The starting design was an 86-residue helical minibinder that laid its first two helices against a PilZ domain-containing protein from Desulfonema magnum.

Target sequence: MKPERRNQPRFLTSDNAFIAMGIRMPKIGKIKDISLNGLAFEYLVNCPTDKADREDSHEKFSQANLFLVGGEFSLTDIPCIMVYDIIKYIFTQSLIVKKQCGVRFGELGEDQAKELGLFLAYHTTGSEV

Starting binder sequence: MEEEEEDEDDPIEDLIQLAIQLRYLRRARRRNRGSEEVDKEIENVKSLLKELLREFIRQSRKPGSPFRVRAERVTEAVEALIEEAV

Structure prediction before any mutation:
């Protein structure tokens, strides 16, 4: 039996949960699912043709702000790492790309971990992925 | 097995997502006055909104579209949002 690391369950989020990831050039999008150790979110971009924009997409270590639109929850300066950043959908007529970004949290402060736990308790649909 | 409800792209949901992104960036600009990077991203999001609005309008013109009745109101809201920083 090979050893298993304990994975945190992931839950679908409500339609109003968002993340801004990045210090200089934030990727901002809708959170799709979240756990105590990471999340996935979707964001929209123009089809990348500018090399300067592509250089900014290489930011690996960053900070993220999580927030609710129309709600009071806000969690700032979460240390994080981008694990993947993949194309989910390409709009055929407009050169717009929808991407999905997977994010792993770094070491959370005590207050950050507490607030994340509250978010999971109150602002997810309760459906596991 | 019967197909479950698909996660369809809702063009109005995508417009709302960009609107939220734009509002966040405008708030961030107040904290980071004079940042060329934030200003550039605001313009990128405005461009995305315009392009996605164009796509929405195209979809709304198709026969039987559920968006036909609301297309003009959605267009006005998006254009007003883009102009809000003026």
């Amino acid at each position: 039996m090979k050893p298993e690391r304990r994975n945190q369950p992931r839950f679908l989020t409500s339609d109003n949960a968002f993340i801004a990831m990045g210090i200089r050039m934030p990727k901002i999008g809708k959170i799709k699912d979240i756990s105590l150790n990471g999340l996935a979110f979707e964001y929209l971009v123009n089809c990348p043709t500018d090399k300067a924009d592509r250089e900014d997409s290489h930011e690996k270590f960053s900070q993220a702000n999580l927030f609710l639109v129309g709600g009071e929850f806000s969690l700032t300066d979460i240390p994080c790492i981008m694990v993947y950043d993949i194309i989910k959908y390409i709009f055929t007529q407009s050169l717009i790309v929808k991407k999905q970004c997977g994010v792993r949290f770094g070491e959370l402060g005590e207050d950050q971990a507490k607030e994340l736990g509250l978010f999971l308790a109150y602002h997810t649909t309760g459906s596991e992925v | 097995m019967e197909e479950e409800e698909e996660d369809e792209d809702d063009p109005i949901e995508d417009l709302i997502q960009l609107a939220i992104q734009l509002r966040y960036l405008r708030r961030a600009r107040r904290r980071n006055r004079g940042s060329e990077e934030v200003d550039k991203e605001i313009e990128n999001v405005k461009s995305l909104l315009k392009e996605l609005l164009r796509e929405f309008i195209r979809q709304s013109r198709k026969p039987g579209s559920p968006f036909r009745v609301r297309a003009e109101r959605v267009t006005e809201a998006v254009e007003a949002l883009i102009e809000e920083a003026v």

Helix 1 crossed the target's strands, with binder Ile20, Gln21 and Tyr24 covering a hydrophobic patch formed by target Phe18, Ala20, Ile28, Phe67 and Val69. Earlier in that helix, acidic side chains paired with target Lys30 and Lys98. Helix 2 ran from target Arg24 and Met25 towards Phe91 and Ile96. All structures and binding effects described here were computed, and none was observed in an experiment.

The first mutant changed binder Gln17 to Asn, Glu37 to Asp and Val38 to Ala. Predicted binding was about the same, so the starting design remained the running best. The shorter Asn17 stayed on target Phe18 but exchanged a hydrogen bond to the backbone of target Glu42 for contact with Lys30. Binder Gln21 gained a bond to the backbone of target Ile28, perhaps compensating.

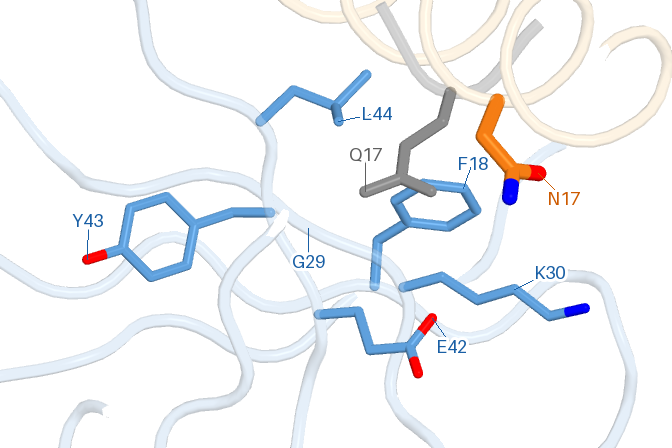
Gln17 to Asn, with the old side chain gray, the new one orange, and target residues including Phe18, Lys30 and Glu42 blue. The close-ups each come from a single predicted structure, whose polar contacts are dashed; the text counts only contacts that most of the models share.

Ile20 to Asn, Glu37 to Lys and Glu51 to Ser together weakened predicted binding and were dropped. The mutant could not be placed reliably, leaving only the old contacts as a guide. An amide probably suited target Phe18, Phe67 and Val69 less well than isoleucine had, and Lys37 may have been repelled by target Arg24.

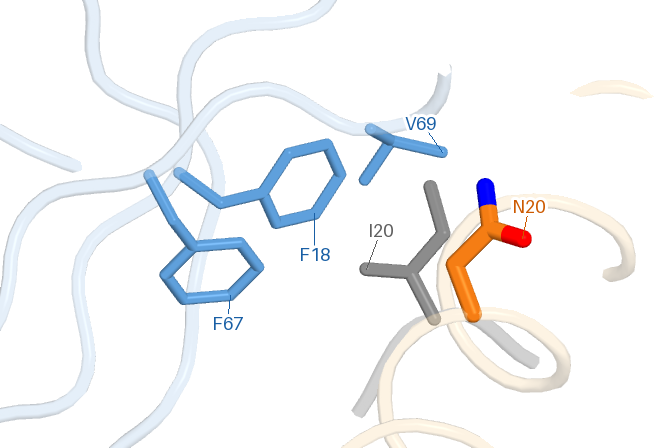
Ile20 to Asn, with target Phe18, Phe67 and Val69.

With Glu13 to Asp, Gln17 to Ser and Glu37 to Asp, predicted binding was stronger, and this mutant became the running best. Asp13 kept the salt bridge to target Lys30 while also packing against it, and Ser17 still reached target Phe18. Asp37 formed a salt bridge with target Arg24 and touched Met25. Shorter side chains may have let the helices settle more comfortably, although binder Tyr24 lost its contacts with target Asn65 and Phe67.

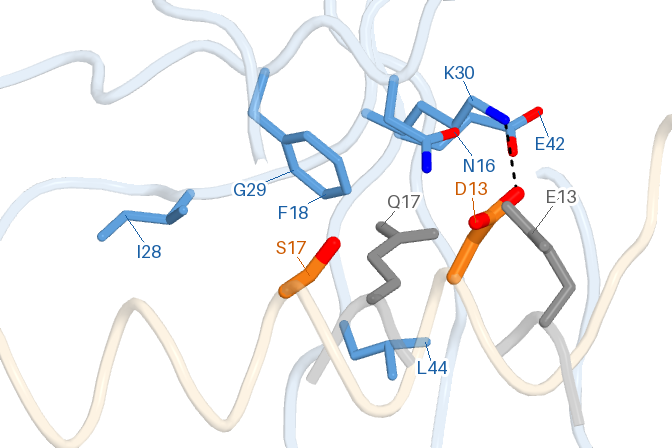
Gln17 to Ser and Glu13 to Asp near target Phe18, Lys30 and Glu42.

Changing Ile20 to Val and Arg58 to Ala strengthened predicted binding, and both were carried forward. Valine, one carbon smaller, stayed on target Phe18 and Phe67 and touched Val69 in place of Ile28. Binder Tyr24 recovered its hydrogen bond to target Asn65 and its packing on Phe67, suggesting a better fit across the patch. Ala58 gave up the arginine's contact with target Gln93.

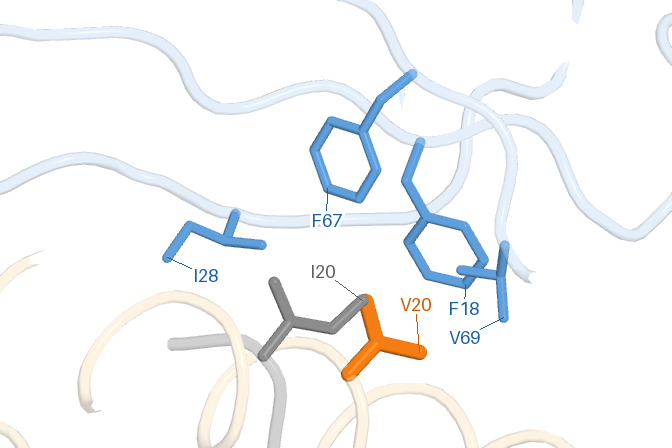
Ile20 to Val among target Phe18, Ile28, Phe67 and Val69.

Asp14 to Tyr with Gln21 to Tyr made predicted binding far weaker, and neither was kept. No dependable pose emerged. Asp14 had paired with target Lys98, while Gln21 had both packed against target Ile28 and hydrogen-bonded to its backbone. Two bulky rings probably could not reproduce those interactions in the space available.

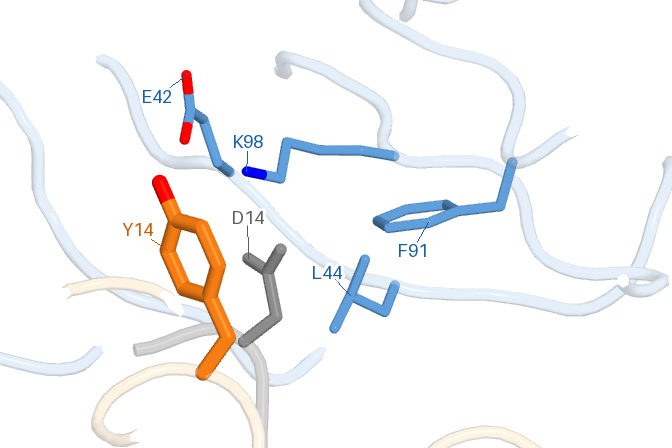
Asp14 to Tyr, laid onto the earlier pose, with target Glu42, Leu44, Phe91 and Lys98.

The next mutant combined Asp14 to Glu, Ser17 to Met and Tyr24 to Phe. Predicted binding was much weaker, and the running best stood. Phe24 retained the ring's packing but lacked the hydroxyl that bonded to target Asn65. Glu14 added contacts with target Leu44 and Phe91, and Met17 spread over target Phe18, Gly29, Lys30 and Leu44, yet binder Asp9 lost its salt bridge to target Lys98. Extra contact can mean crowding, which may have compounded the missing hydrogen bond.

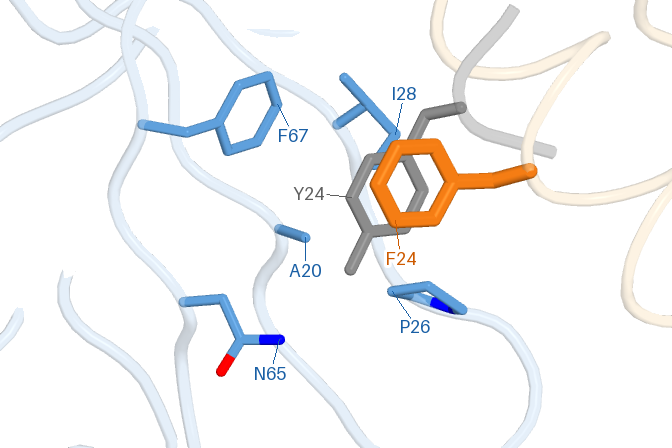
Tyr24 to Phe beside target Ala20, Ile28, Asn65 and Phe67.

Glu2 to Ser, Glu51 to Gly and Ala77 to Glu gave stronger predicted binding and a new running best. Binder positions 2 and 77 had no lasting contact with the target, and position 51 only grazed the region around target Ser94 before and after. The contacts did not explain the gain.

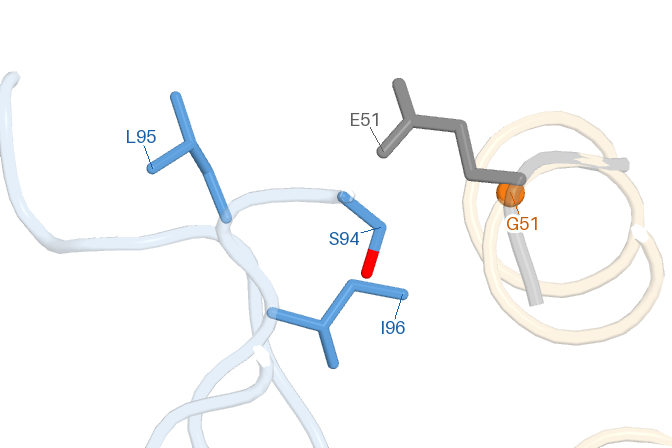
Glu51 to Gly near target Ser94, Leu95 and Ile96.

A mutant carrying Tyr24 to Asp, Glu41 to Ala and Leu48 to Asn was predicted to bind far more weakly and was discarded. The binder adopted a different pose, with Asp24 bonding to target Asn16, Ala41 on target Phe67 and Asn48 on target Leu44. Removing both the ring from target Ile28 and the leucine from target Val45 and Ile96 probably deprived each helix of an anchor.

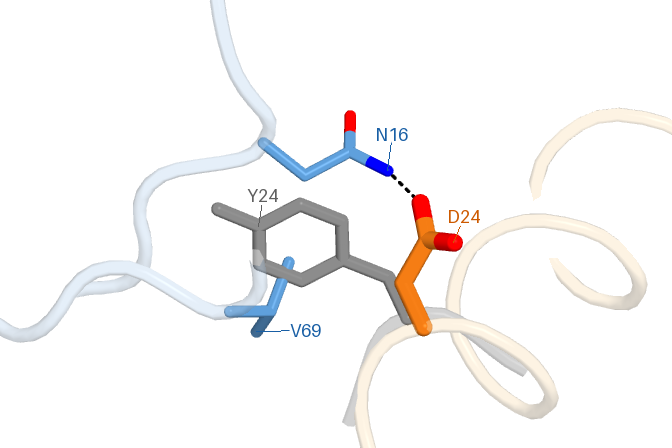
Tyr24 to Asp, with the old binder laid onto the new pose, near target Asn16 and Val69.

After Pro11 to Leu, Glu41 to Ser and Lys62 to Arg, predicted binding was stronger, and all three were retained. Leu11 reached target Phe91, which proline had not, and may also have steadied helix 1. Ser41 only brushed target Met25, but as the pose shifted, binder Lys40 took up that contact and binder Leu48 extended to target Leu44. Arg62 stayed clear of the interface.

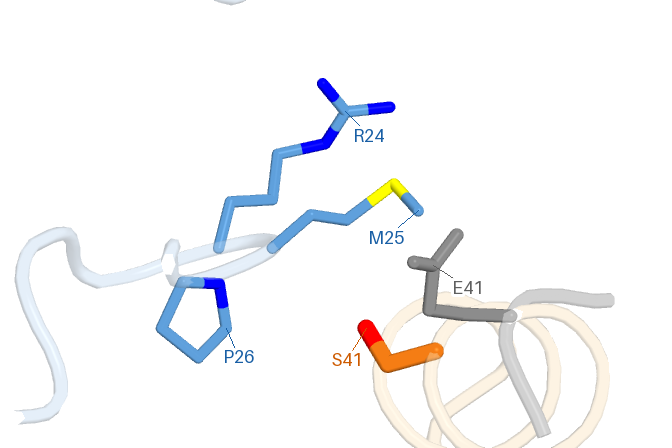
Glu41 to Ser beside target Arg24, Met25 and Pro26.

Val20 to His, Leu25 to Asn and Arg54 to Ser led to weaker predicted binding and were set aside. His20 still met target Phe18 and Val69, but brought a polar ring to a greasy surface. Asn25 scarcely reached target Ile28, where leucine had packed, and Ser54 lost a faint contact with target Gln93. Poorer hydrophobic coverage was a plausible cause.

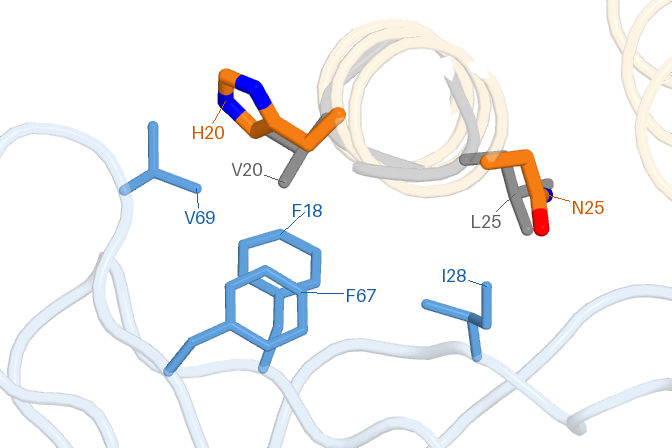
Val20 to His and Leu25 to Asn, with target Phe18, Ile28, Phe67 and Val69.

When Asp14 to Glu was joined by Gln21 to Met and Leu48 to Lys, predicted binding became far weaker, leaving the running best unchanged. In a shifted pose, Glu14 kept the bridge to target Lys98 but approached the like charge of target Glu42. Met21 could not hydrogen-bond to the backbone of target Ile28. Lys48 lost target Ile96 and placed a charge beside Leu44 and Val45. Any of these could have contributed.

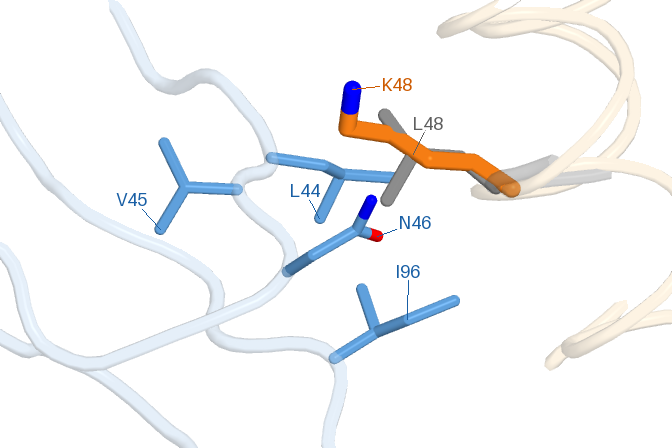
Leu48 to Lys among target Leu44, Val45, Asn46 and Ile96.

Tyr24 to Asn and Glu55 to Ala weakened predicted binding sharply and were not adopted. The mutant's position on the target was uncertain. Tyr24 had supplied ring packing and a bond to target Asn65, while Glu55 had hydrogen-bonded to the target loop at Gln93 and Ser94. Asparagine was probably too short for the first role, and alanine had no polar group for the second.

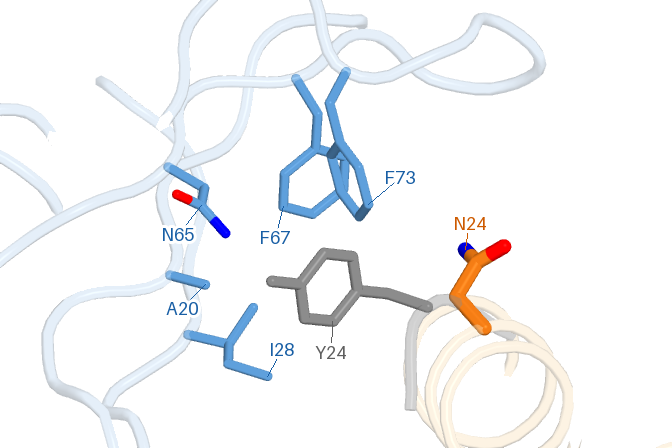
Tyr24 to Asn, laid onto the earlier pose, with target Ala20, Ile28, Asn65 and Phe67.

For Asp10 to His, Leu18 to Met and Leu52 to Lys, the prediction was weaker binding, so the running best held. His10 remained marginal, and Met18 kept target Leu44 while adding Ile96. However, both Lys52 and binder Leu11 lost contact with target Phe91, and binder Glu55 let go of target Gln93. A charge at position 52 may have disturbed this hydrophobic cluster.

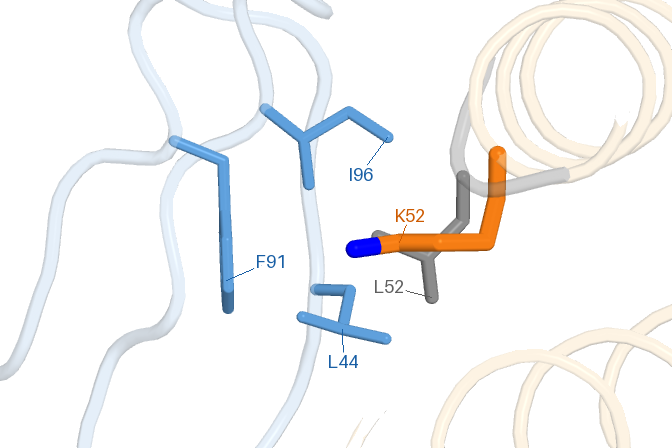
Leu52 to Lys near target Leu44, Phe91 and Ile96.

Ser17 to Trp and Ser47 to Asp produced much weaker predicted binding and were rejected. Position 47 only skimmed target Asn46 in either form. Trp17 pressed against target Phe18, Lys30 and Glu42, and binder Tyr24 lost its bond to target Asn65. As with methionine earlier, a large side chain at position 17 may have kept the helix from seating well.

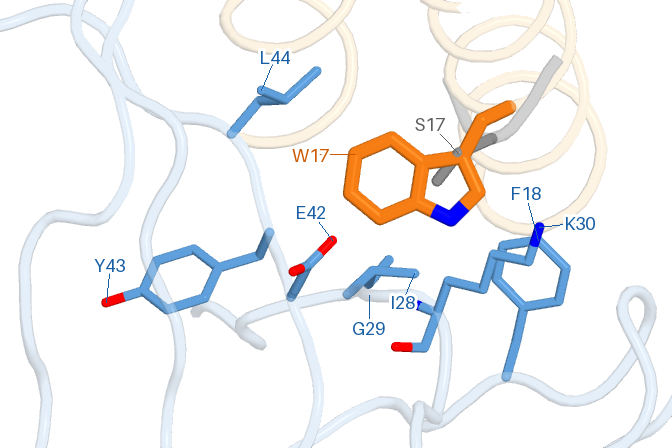
Ser17 to Trp beside target Phe18, Lys30 and Glu42.

Glu4 to Ala, Asp10 to Lys and Asp14 to Ala made predicted binding stronger, and this mutant took over as the running best. Ala14 gave up the salt bridge to target Lys98 but packed on Phe91 as well as Leu44. Lys10 lay against target Tyr89 and Phe91, binder Asp7 gained a hydrogen bond to that tyrosine, and Ala4 stayed out of contact. Close packing around the aromatic rings apparently outweighed the lost charge pair.

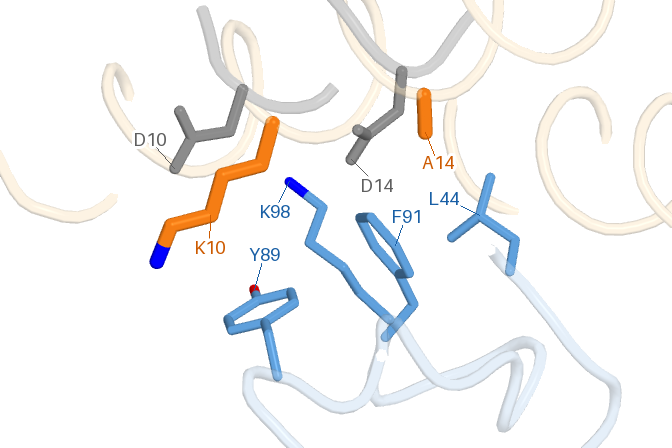
Asp14 to Ala and Asp10 to Lys, with target Leu44, Tyr89, Phe91 and Lys98.

Two substitutions in the binder's loops, Asn32 to Glu and Phe67 to Lys, weakened predicted binding and were left behind. Neither position engaged the target before or after, so the contacts offered no explanation. Losing the binder's phenylalanine might have affected its own fold.

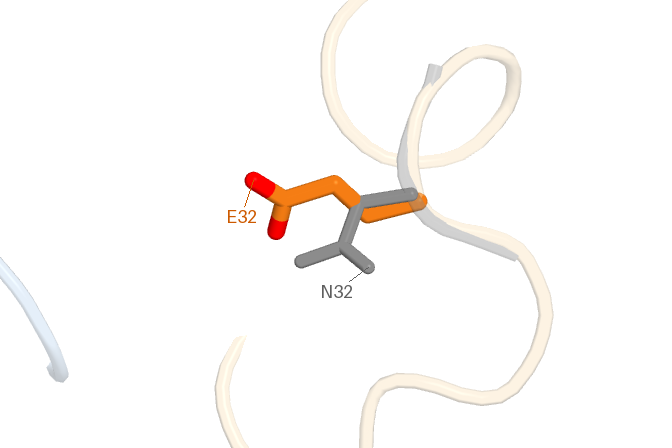
Asn32 to Glu, with no target residue near enough to be drawn.

Asp7 to Leu, Ala28 to Lys and Arg54 to Lys left predicted binding essentially unchanged and were not carried forward. Leu7 replaced the hydrogen bond to target Tyr89 with packing on Tyr89 and Phe91, possibly an even trade. Lys28 made only glancing contact with target Ile23 and Pro26, and Lys54 made none that persisted.

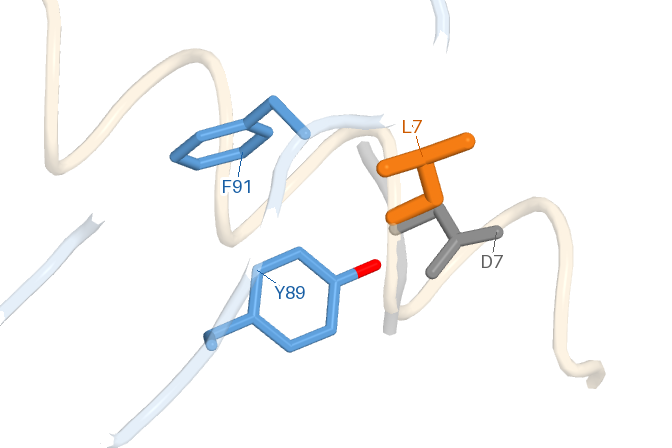
Asp7 to Leu beside target Tyr89 and Phe91.

With Asn32 to Glu, Lys40 to Met and Glu43 to Arg, predicted binding stayed about level, and the running best was kept. Met40 rested on target Met25 as lysine had, suggesting that either long side chain could serve. Binder positions 32 and 43 remained off the interface.

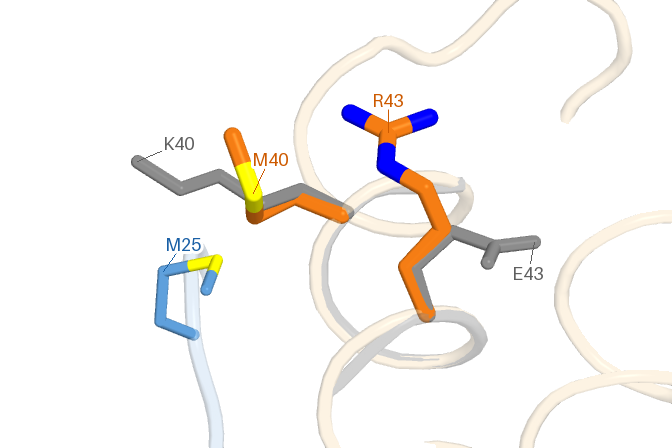
Lys40 to Met and Glu43 to Arg, with target Met25.

The best design overall was therefore the one that added Ala4, Lys10 and Ala14 to the previously retained Ser2, Leu11, Asp13, Ser17, Val20, Asp37, Ser41, Gly51, Ala58, Arg62 and Glu77. Its predicted binding was far stronger than that of the starting design, and its interface was modelled with confidence.

Final binder sequence: MSEAEEDEDKLIDALISLAVQLRYLRRARRRNRGSEDVDKSIENVKSLLKGLLREFIAQSRRPGSPFRVRAERVTEEVEALIEEAV

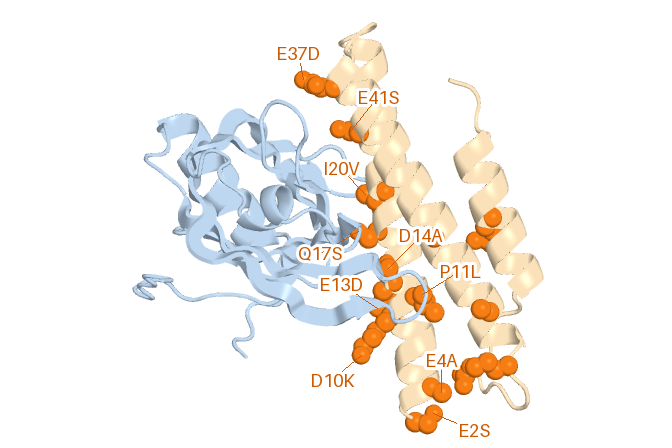
The whole final complex, with the target pale blue, the binder pale orange and side chains that differ from the start as orange spheres.

Because substitutions always came in groups, the preferences at single positions remained inferences. On helix 1, the predictions favored a compact hydrophobic residue at position 20 against target Phe18, Phe67 and Val69, glutamine at 21 to bond with the backbone of target Ile28, and tyrosine at 24 to combine ring packing with a bond to target Asn65. Binder Leu18 and Leu25 flanked this center. Small residues were favored at binder positions 14 and 17, along with side chains at 10 and 11 able to cover target Tyr89 and Phe91.

On helix 2, the predictions favored Asp37 opposite target Arg24, leucines at 48 and 52 over target Leu44, Phe91 and Ile96, and Glu55 bonding to the target loop from Thr92 to Ser94. They disfavored designs with added bulk at binder positions 14 or 17, polar or charged groups at 20, 48 or 52, or any of the tested replacements for Gln21 and Tyr24.